Designing a minibinder against a DUF4097 domain-containing protein

The target was a DUF4097 domain-containing protein from Lactobacillaceae, possibly a single domain of it. All structures and binding effects described here were computed, and none was measured.

Target sequence: MKKVRDLNNYGETHMQGLSIANLEALGSEGSLKLDNMNIDTTNIEMRDGDDISLENTNLLSGLVTVEDSDLSVRNGALCNVEIQQDNGDIRMHNVALDSGKVDVSDGDVNIAESTVTNGYSLTTSDGDNLLTNVKAGGFDVTSSDGDNHVFGKTNEGSRIHSGTAQNVVVVKNSGGDNTVR

Starting minibinder, 92 residues: MSNKKIKQIIETIDLPENKGEIIFTPNKDKLKEGEYQLGYLEFEDDDGNISSLTIEADVDEDLYTLNAIIKLYDEPDLELYITEDSIKLVKL

Folding the sequences together gives this model.
């Protein structure tokens, strides 16, 4: 398919097994599930209790905007994807991450069993960041008012750098804790 | 005057093997009395043909009416299945 535009209110949209050049998915008080998808350009905007689930899905570029909902990613790849979360959690498990970023105003980020190429950026204002078994070149972790726990090193309200200066996951948190293990 | 609404079609079909699908499932528990536009799906195939589907609900007391307004390009590899619980578009 060349283009798909989905508007969803009070329901679930489940897309499965499609290759789409351009996806626009907008919703309120509903949910979105993408399963076994290959999408070249993605724009997702979901709010007010909607959950977004990506499974075995490859996004080549895009913007995912979530408010008052949770984002879950399992398997697959996110390339050049910006995620903006306002009041909700982000969970990633077994994901290939390439040249993207995550901005969270109020919520927790949990990334596990994932691989990073060409760097990754995670900025959180009020919430905790947990990175577990994330393969990257290095980690550059800062918290203004919280604790940093990075491979057994700890500090408070400061910065820890671990690993190399290439393929770095940059984690910046204002009010919460950062854990990399 | 009624709009060009297409009568909802409910079929029980053995689904063929397909290359993908899009399924919309209304959350009936979130709907109170009123009229709702639940969804709109527009898609363009690789040949540039455009199809669309508008999904509406009218909820009144104990009555739940689900309507679909369908503008499908006549394409042999697209099939639409409508049931009481969901609307499914299948690409063969």
């Amino acid at each position: 398919m060349k283009k798909v535009r989905d508007l969803n209110n009070y329901g679930e949209t489940h897309m499965q097994g499609l290759s789409i050049a351009n996806l626009e998915a907008l919703g309120s008080e509903g949910s979105l599930k993408l399963d076994n998808m290959n999408i070249d350009t993605t724009n997702i905007e979901m709010r007010d209790g909607d959950d977004i689930s990506l499974e075995n899905t490859n996004l080549l570029s895009g913007l995912v905007t979530v408010e008052d909902s949770d984002l879950s990613v399992r398997n697959g790849a996110l390339c050049n994807v910006e995620i903006q979360q306002d009041n909700g959690d982000i969970r990633m498990h077994n994901v290939a991450l390439d040249s993207g970023k995550v901005d969270v105003s109020d919520g927790d980020v949990n990334i596990a069993e994932s691989t990073v190429t060409n760097g990754y950026s995670l900025t959180t204002s009020d919430g905790d960041n947990l990175l577990t078994n994330v393969k990257a070149g290095g980690f550059d972790v800062t918290s203004s008012d919280g604790d940093n726990h990075v491979f057994g090193k700890t500090n408070e309200g400061s910065r820890i750098h671990s690993g190399t200066a290439q393929n770095v996951v940059v984690v910046k948190n204002s009010g919460g804790d950062n854990t990399v293990r | 005057m009624s709009n060009k609404k297409i009568k909802q079609i409910i079929e029980t079909i053995d689904l063929p093997e397909n290359k993908g699908e899009i399924i919309f499932t209304p959350n009936k528990d979130k709907l109170k009395e009123g009229e709702y536009q639940l969804g709109y799906l527009e898609f363009e195939d690789d040949d540039g043909n455009i199809s669309s589907l508008t999904i509406e609900a009218d909820v009144d007391e104990d009555l739940y009416t689900l309507n679909a307004i369908i503008k499908l390009y006549d394409e042999p590899d697209l099939e639409l299945y409508i049931t009481e619980d969901s609307i499914k578009l299948v690409k063969l």

Target residues are always labelled as such, and all others belong to the binder. The starting design lay along the target's N-terminal stretch, held by backbone hydrogen bonds between strands. In binder strand 2, Glu21, Ile23 and Thr25 paired with target Gln16, His14 and Glu12. In strand 3, Leu38, Tyr40, Glu42 and Glu44 paired with the target segment running from Asn9 back to Lys2.

Side chains filled in around this pairing. Ile22 rested against target Met15 and Leu18, Phe24 against target Asn8 and Gly11, and Leu41 against target Asp6. Lys30, Leu31, Tyr36 and Leu38 gathered around target Tyr10. This design served as the first lead.

1. Glu42→Lys + Asp45→Trp made predicted affinity fall sharply. Glu42 had paired through its backbone with target Arg5, while Asp45 only grazed target Lys2. The variant could not be placed reliably, so its contacts are unknown. Removing negative charge beside a basic stretch of the target is a plausible cause.

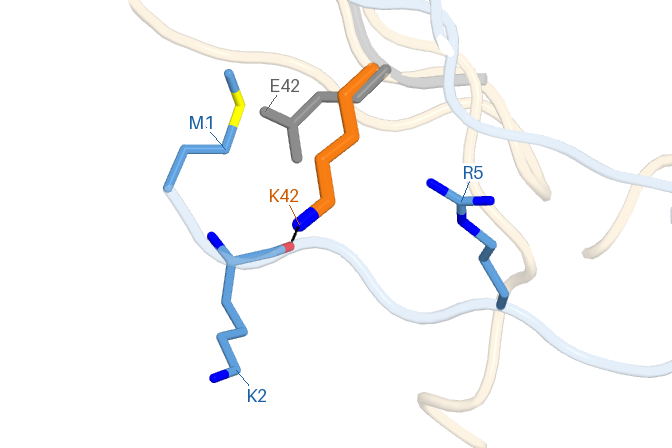
Glu42→Lys, with the old side chain in gray, the new one in orange, and target Met1, Lys2 and Arg5 in blue. Each close-up shows one of several predicted models, with close polar atoms joined by dashes; the text counts only contacts that most of the models share.

2. Asn27→Thr + Leu38→Asp was predicted to destabilize the complex greatly. Both positions kept their backbone bonds and added hydrogen bonds, Thr27 to the backbone of target Tyr10 and Asp38 to target Asn9. However, target Tyr10 lost its packing with residue 38, Lys30 and Leu31, although Gln37 gained contact with it. The polar additions probably could not repay the loss of nonpolar cover around the ring.

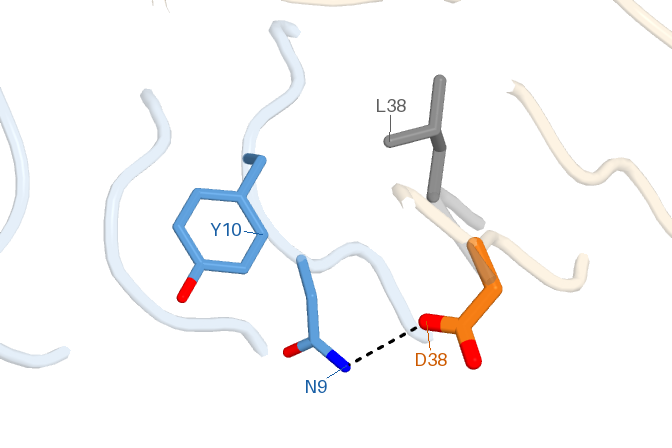
Leu38→Asp beside target Asn9 and Tyr10.

3. With Ile22→Leu + Phe24→Thr, predicted affinity was much lower. The original pair had supplied much of strand 2's packing, and no trustworthy binding arrangement emerged without them. Leucine branches differently from isoleucine, and threonine cannot fill the space of a phenyl ring, so either could have spoiled the fit.

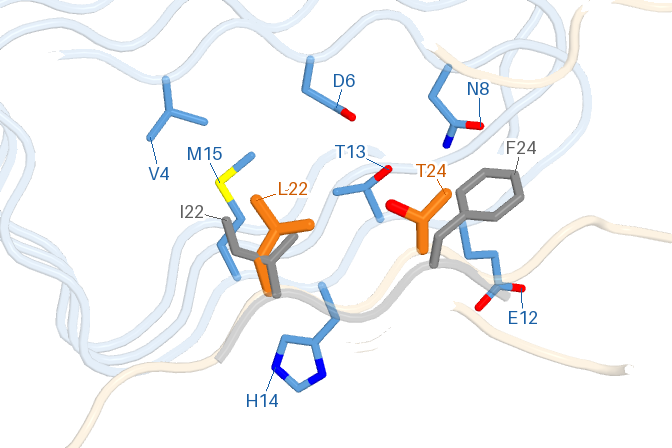
Ile22→Leu + Phe24→Thr among target residues including Val4, Asn8 and Met15.

4. Glu21→Leu + Ile22→Asp was predicted to be very harmful. Position 21 lost its backbone pairing with target Gln16, position 22 lost its packing against target Met15 and Leu18, and both new residues merely brushed the target. A carboxylate is costly to bury in a hydrophobic patch, which may have loosened this end of the strand.

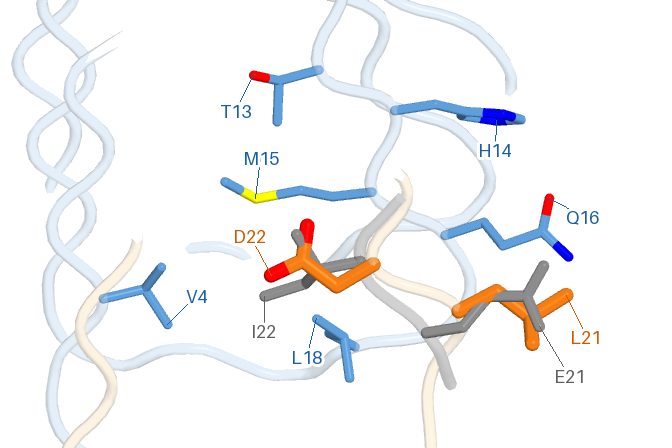
Glu21→Leu + Ile22→Asp near target Met15, Gln16 and Leu18.

5. Gln37→Tyr + Gly39→His lowered predicted affinity. Both sites had been only marginally in contact. Tyr37 now lay against target Tyr10 and Gly11, and His39 hydrogen-bonded to target Asp6 and Asn8. Meanwhile, Phe24 traded target Asn8 and Gly11 for target Thr13, and Lys30 left target Tyr10. The new rings may have displaced better contacts than they made.

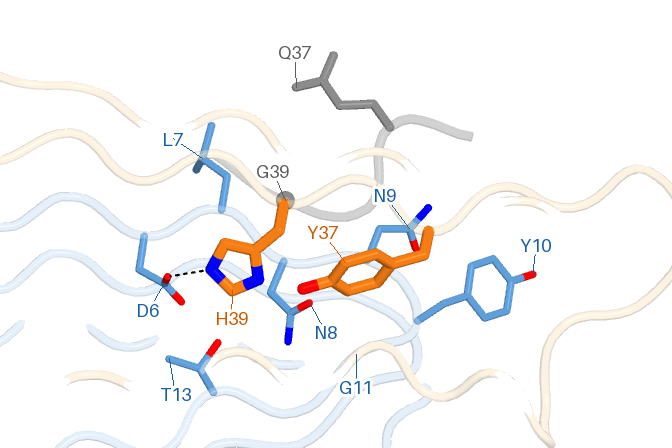
Gln37→Tyr + Gly39→His with target Asp6, Asn8, Tyr10 and Gly11.

6. After Gly20→Lys + Ile22→Arg, predicted affinity fell. Gly20 had skimmed the target and Ile22 had sat against target Met15 and Leu18, but neither replacement held a lasting contact. Salt bridges appeared elsewhere, from Lys30 to target Glu29 and from Glu42 to target Arg5, yet apparently did not make up for the lost hydrophobic packing.

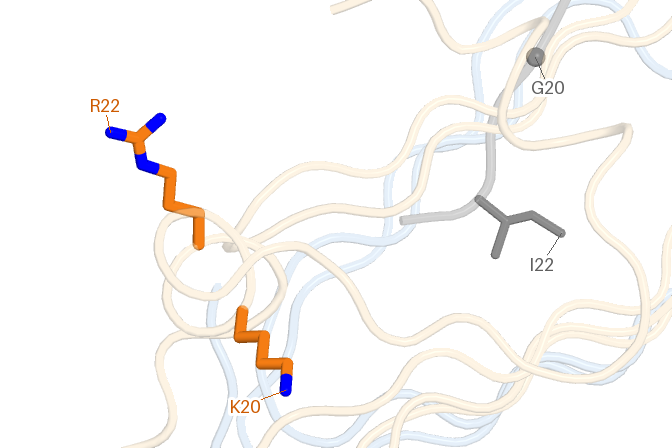
Gly20→Lys + Ile22→Arg, with the old binder overlaid on the new pose and no target residue near enough to draw.

7. Pro26→Glu + Glu42→Gln was predicted to be strongly destabilizing. Pro26 had only lightly touched target Tyr10 and Gly11, and Glu42's bond to target Arg5 used backbone atoms that glutamine also has. No dependable pose was obtained, so contacts cannot explain the result. As in trial 1, position 42 lost its charge, though losing proline's rigidity could matter as much.

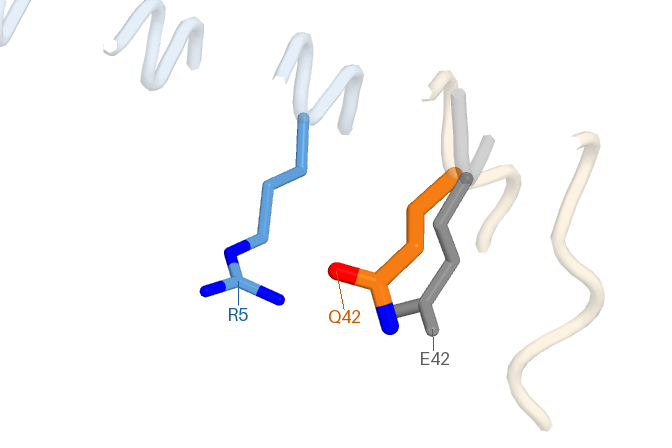
Glu42→Gln next to target Arg5.

8. Phe24→Tyr + Tyr40→Trp was predicted to be harmless, leaving modelled affinity about the same. Tyr24 preserved the packing against target Asn8 and Gly11 and added a hydrogen bond to the backbone of target Asn9. Trp40 kept the contacts with target Leu7 and also reached target Arg5. Both sites seemed to tolerate another large aromatic ring, but the starting design remained the current lead.

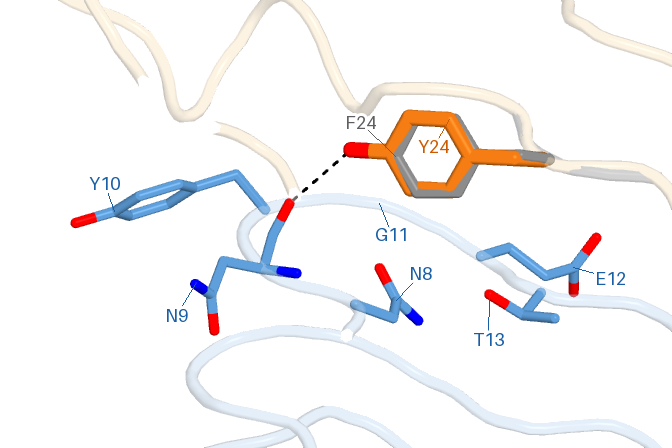
Phe24→Tyr alongside target residues Asn8 to Thr13.

9. With Gln37→Lys + Gly39→Gln, predicted affinity rose. Lys37, like the glutamine before it, made only glancing contact with target Asn9. Gln39 formed a hydrogen bond to target Asp6, for which glycine had no side chain to offer. A flexible amide suits a carboxylate partner, and here Phe24 kept its packing. That bond is the likeliest explanation, although neither substitution was tested alone. This variant became the current lead.

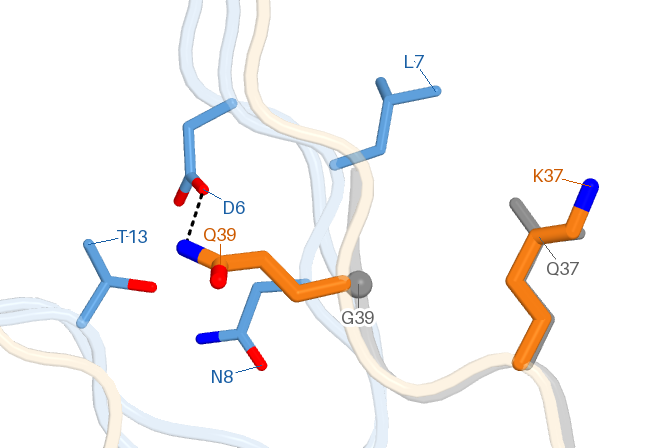
Gln37→Lys + Gly39→Gln with target Asp6, Leu7, Asn8 and Thr13.

10. Gln8→Glu + Glu11→Leu was predicted to stabilize the complex. These strand 1 positions had no persistent target contact before or after, so the effect was presumably indirect. Ile13 took over from Lys91 against target Met1 and Leu18, and Asn18 gained a hydrogen bond to the backbone of target Ser19. Isoleucine may suit that nonpolar patch better than lysine. Both substitutions were carried forward.

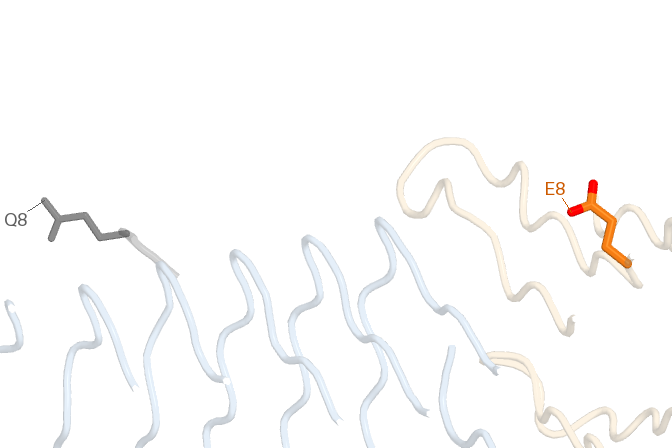
Gln8→Glu, with the old binder superimposed on the new pose and no target residue within drawing range.

11. Gln39→His + Leu41→Phe gave lower predicted affinity than the current lead. His39 kept the hydrogen bond to target Asp6 and added packing with target Asn8. Phe41 touched target Val4 as well as Asp6, the target residue that leucine had covered. Asp46 lost a hydrogen bond to the backbone of target Lys2, but the contacts offer no clear explanation.

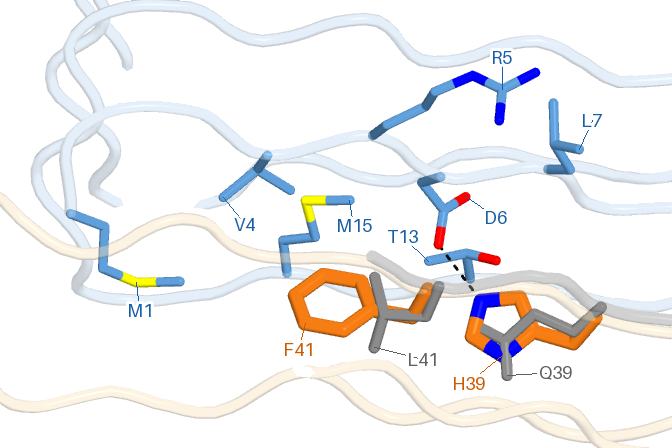
Gln39→His + Leu41→Phe near target Val4, Arg5, Asp6 and Leu7.

12. Gly20→Thr + Lys30→Arg caused a steep fall in predicted affinity. Thr20 pressed against target Gly17 and Leu18, which glycine had hardly touched. Arg30 retained lysine's contacts with target Tyr10 and Asp50 and added a salt bridge to target Glu29. However, the Ile13 packing and Asn18 hydrogen bond gained in trial 10 disappeared. Extra bulk may have shifted the binder at their expense.

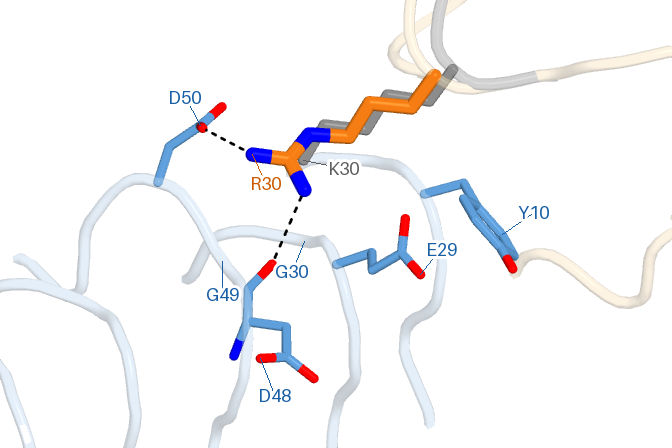
Lys30→Arg with target Tyr10, Glu29, Asp48 and Asp50.

13. Lys19→Leu + Phe24→His was predicted to be severely harmful. Position 19 stayed at the fringe, near target Gly17. His24 still lay against target Gly11, but exchanged phenylalanine's packing with target Asn8 and Glu12 for hydrogen bonds to target Asn8 and Thr13. Leu15 also replaced Ile13 at target Met1 and Leu18. A smaller, more polar ring may be a poor substitute for phenylalanine's broad face.

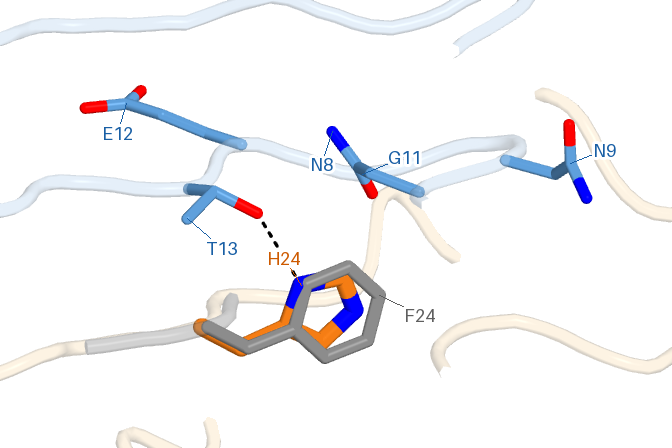
Phe24→His beside target Asn8, Gly11, Glu12 and Thr13.

14. Glu21→Asp + Leu78→Phe was predicted to be helpful. Asp21 kept glutamate's backbone pairing and additional hydrogen bond with target Gln16, and also packed against it. Position 78, in strand 6, made no sustained target contact with either side chain. The shorter acid may fit more snugly, or Phe78 may act through the binder's own fold. The pair joined the current lead.

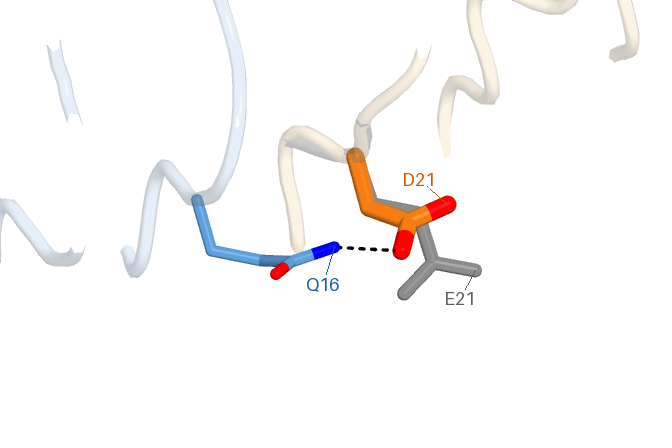
Glu21→Asp next to target Gln16.

15. With Leu11→Glu + Asp21→Lys, predicted affinity was lower. Lys21 retained only the backbone pairing with target Gln16. Position 11 remained away from the interface, but Ile13 left target Met1 and Leu18, Asn18 lost its bond to target Ser19, and Lys91 returned to target Leu18. This largely undid the rearrangement of trial 10, though either substitution could have been responsible.

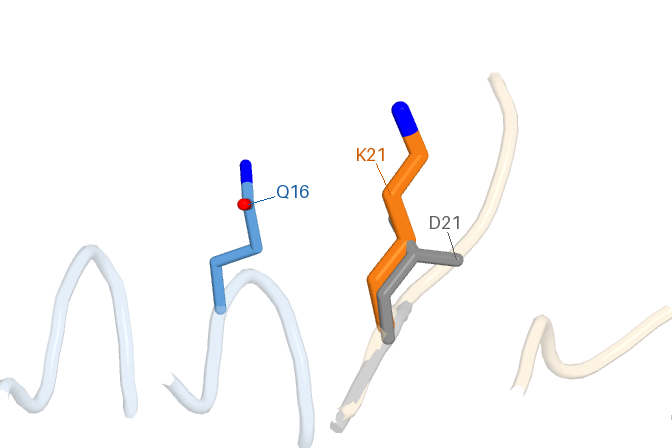
Asp21→Lys next to target Gln16.

16. Asp21→Glu + Leu41→Ala was predicted to destabilize the complex markedly. Glu21 kept the hydrogen bonding to target Gln16 but not the packing. Ala41 scarcely reached target Asp6, which leucine had covered, and Phe24 lost contact with target Glu12. Since earlier leads had carried Glu21, the shortened side chain at position 41 is the stronger suspect, although it was not isolated.

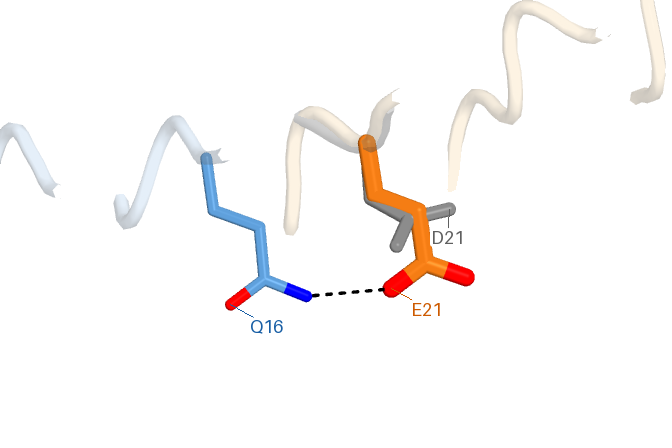
Asp21→Glu next to target Gln16.

17. Ile23→Tyr + Phe24→Ser left predicted affinity far lower. Tyr23 preserved the backbone bond to target His14, added packing with target His14 and Gln16, and hydrogen-bonded to the latter. Ser24, however, kept only faint contact with target Asn8 and Glu12. The gains at position 23 probably could not offset the missing ring, in keeping with trials 3 and 13.

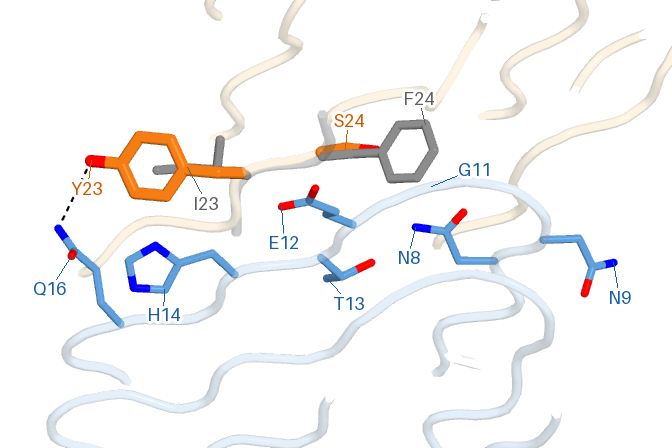
Ile23→Tyr + Phe24→Ser with target Asn8, Gly11, Glu12, His14 and Gln16.

The best design overall came from trial 14 and carried Gln8→Glu + Glu11→Leu + Glu21→Asp + Gln37→Lys + Gly39→Gln + Leu78→Phe. Its predicted affinity was much higher than that of the starting design, and its interface was modelled with confidence.

Final sequence: MSNKKIKEIILTIDLPENKGDIIFTPNKDKLKEGEYKLQYLEFEDDDGNISSLTIEADVDEDLYTLNAIIKLYDEPDFELYITEDSIKLVKL

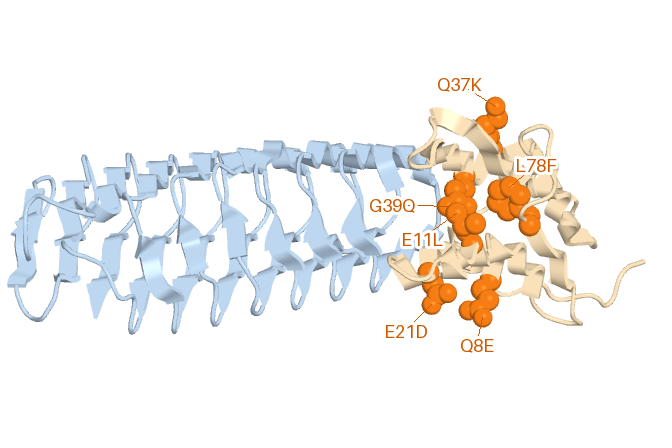
The whole final complex, with the target in pale blue, the binder in pale orange, and side chains that differ from the start as orange spheres.

For this target, the predictions favor a binder whose strands 2 and 3 pair with the target's N-terminal backbone and support that pairing with close packing. They favor isoleucine at position 22 against target Val4, Met15 and Leu18, and phenylalanine or tyrosine at 24 against target Asn8 and Gly11. Leucine is preferred at 38, in the cluster around target Tyr10, and at 41 over target Asp6, while position 40 accepts tyrosine or tryptophan. The best model also has Ile13 against target Met1 and Leu18, Gln39 bonded to target Asp6, Asp21 bonded to target Gln16, and glutamates at 42 and 44 beside the target's basic N-terminus.

The predictions argue against charged residues at 22 or 38, smaller polar residues at 24, histidine at 39, and replacing Gly20, Leu41 or Glu42. Because every substitution was tested with a partner, these preferences for single positions are inferences. More generally, added hydrogen bonds and salt bridges did not raise predicted affinity when the packing at 22, 24 or 38 was given up.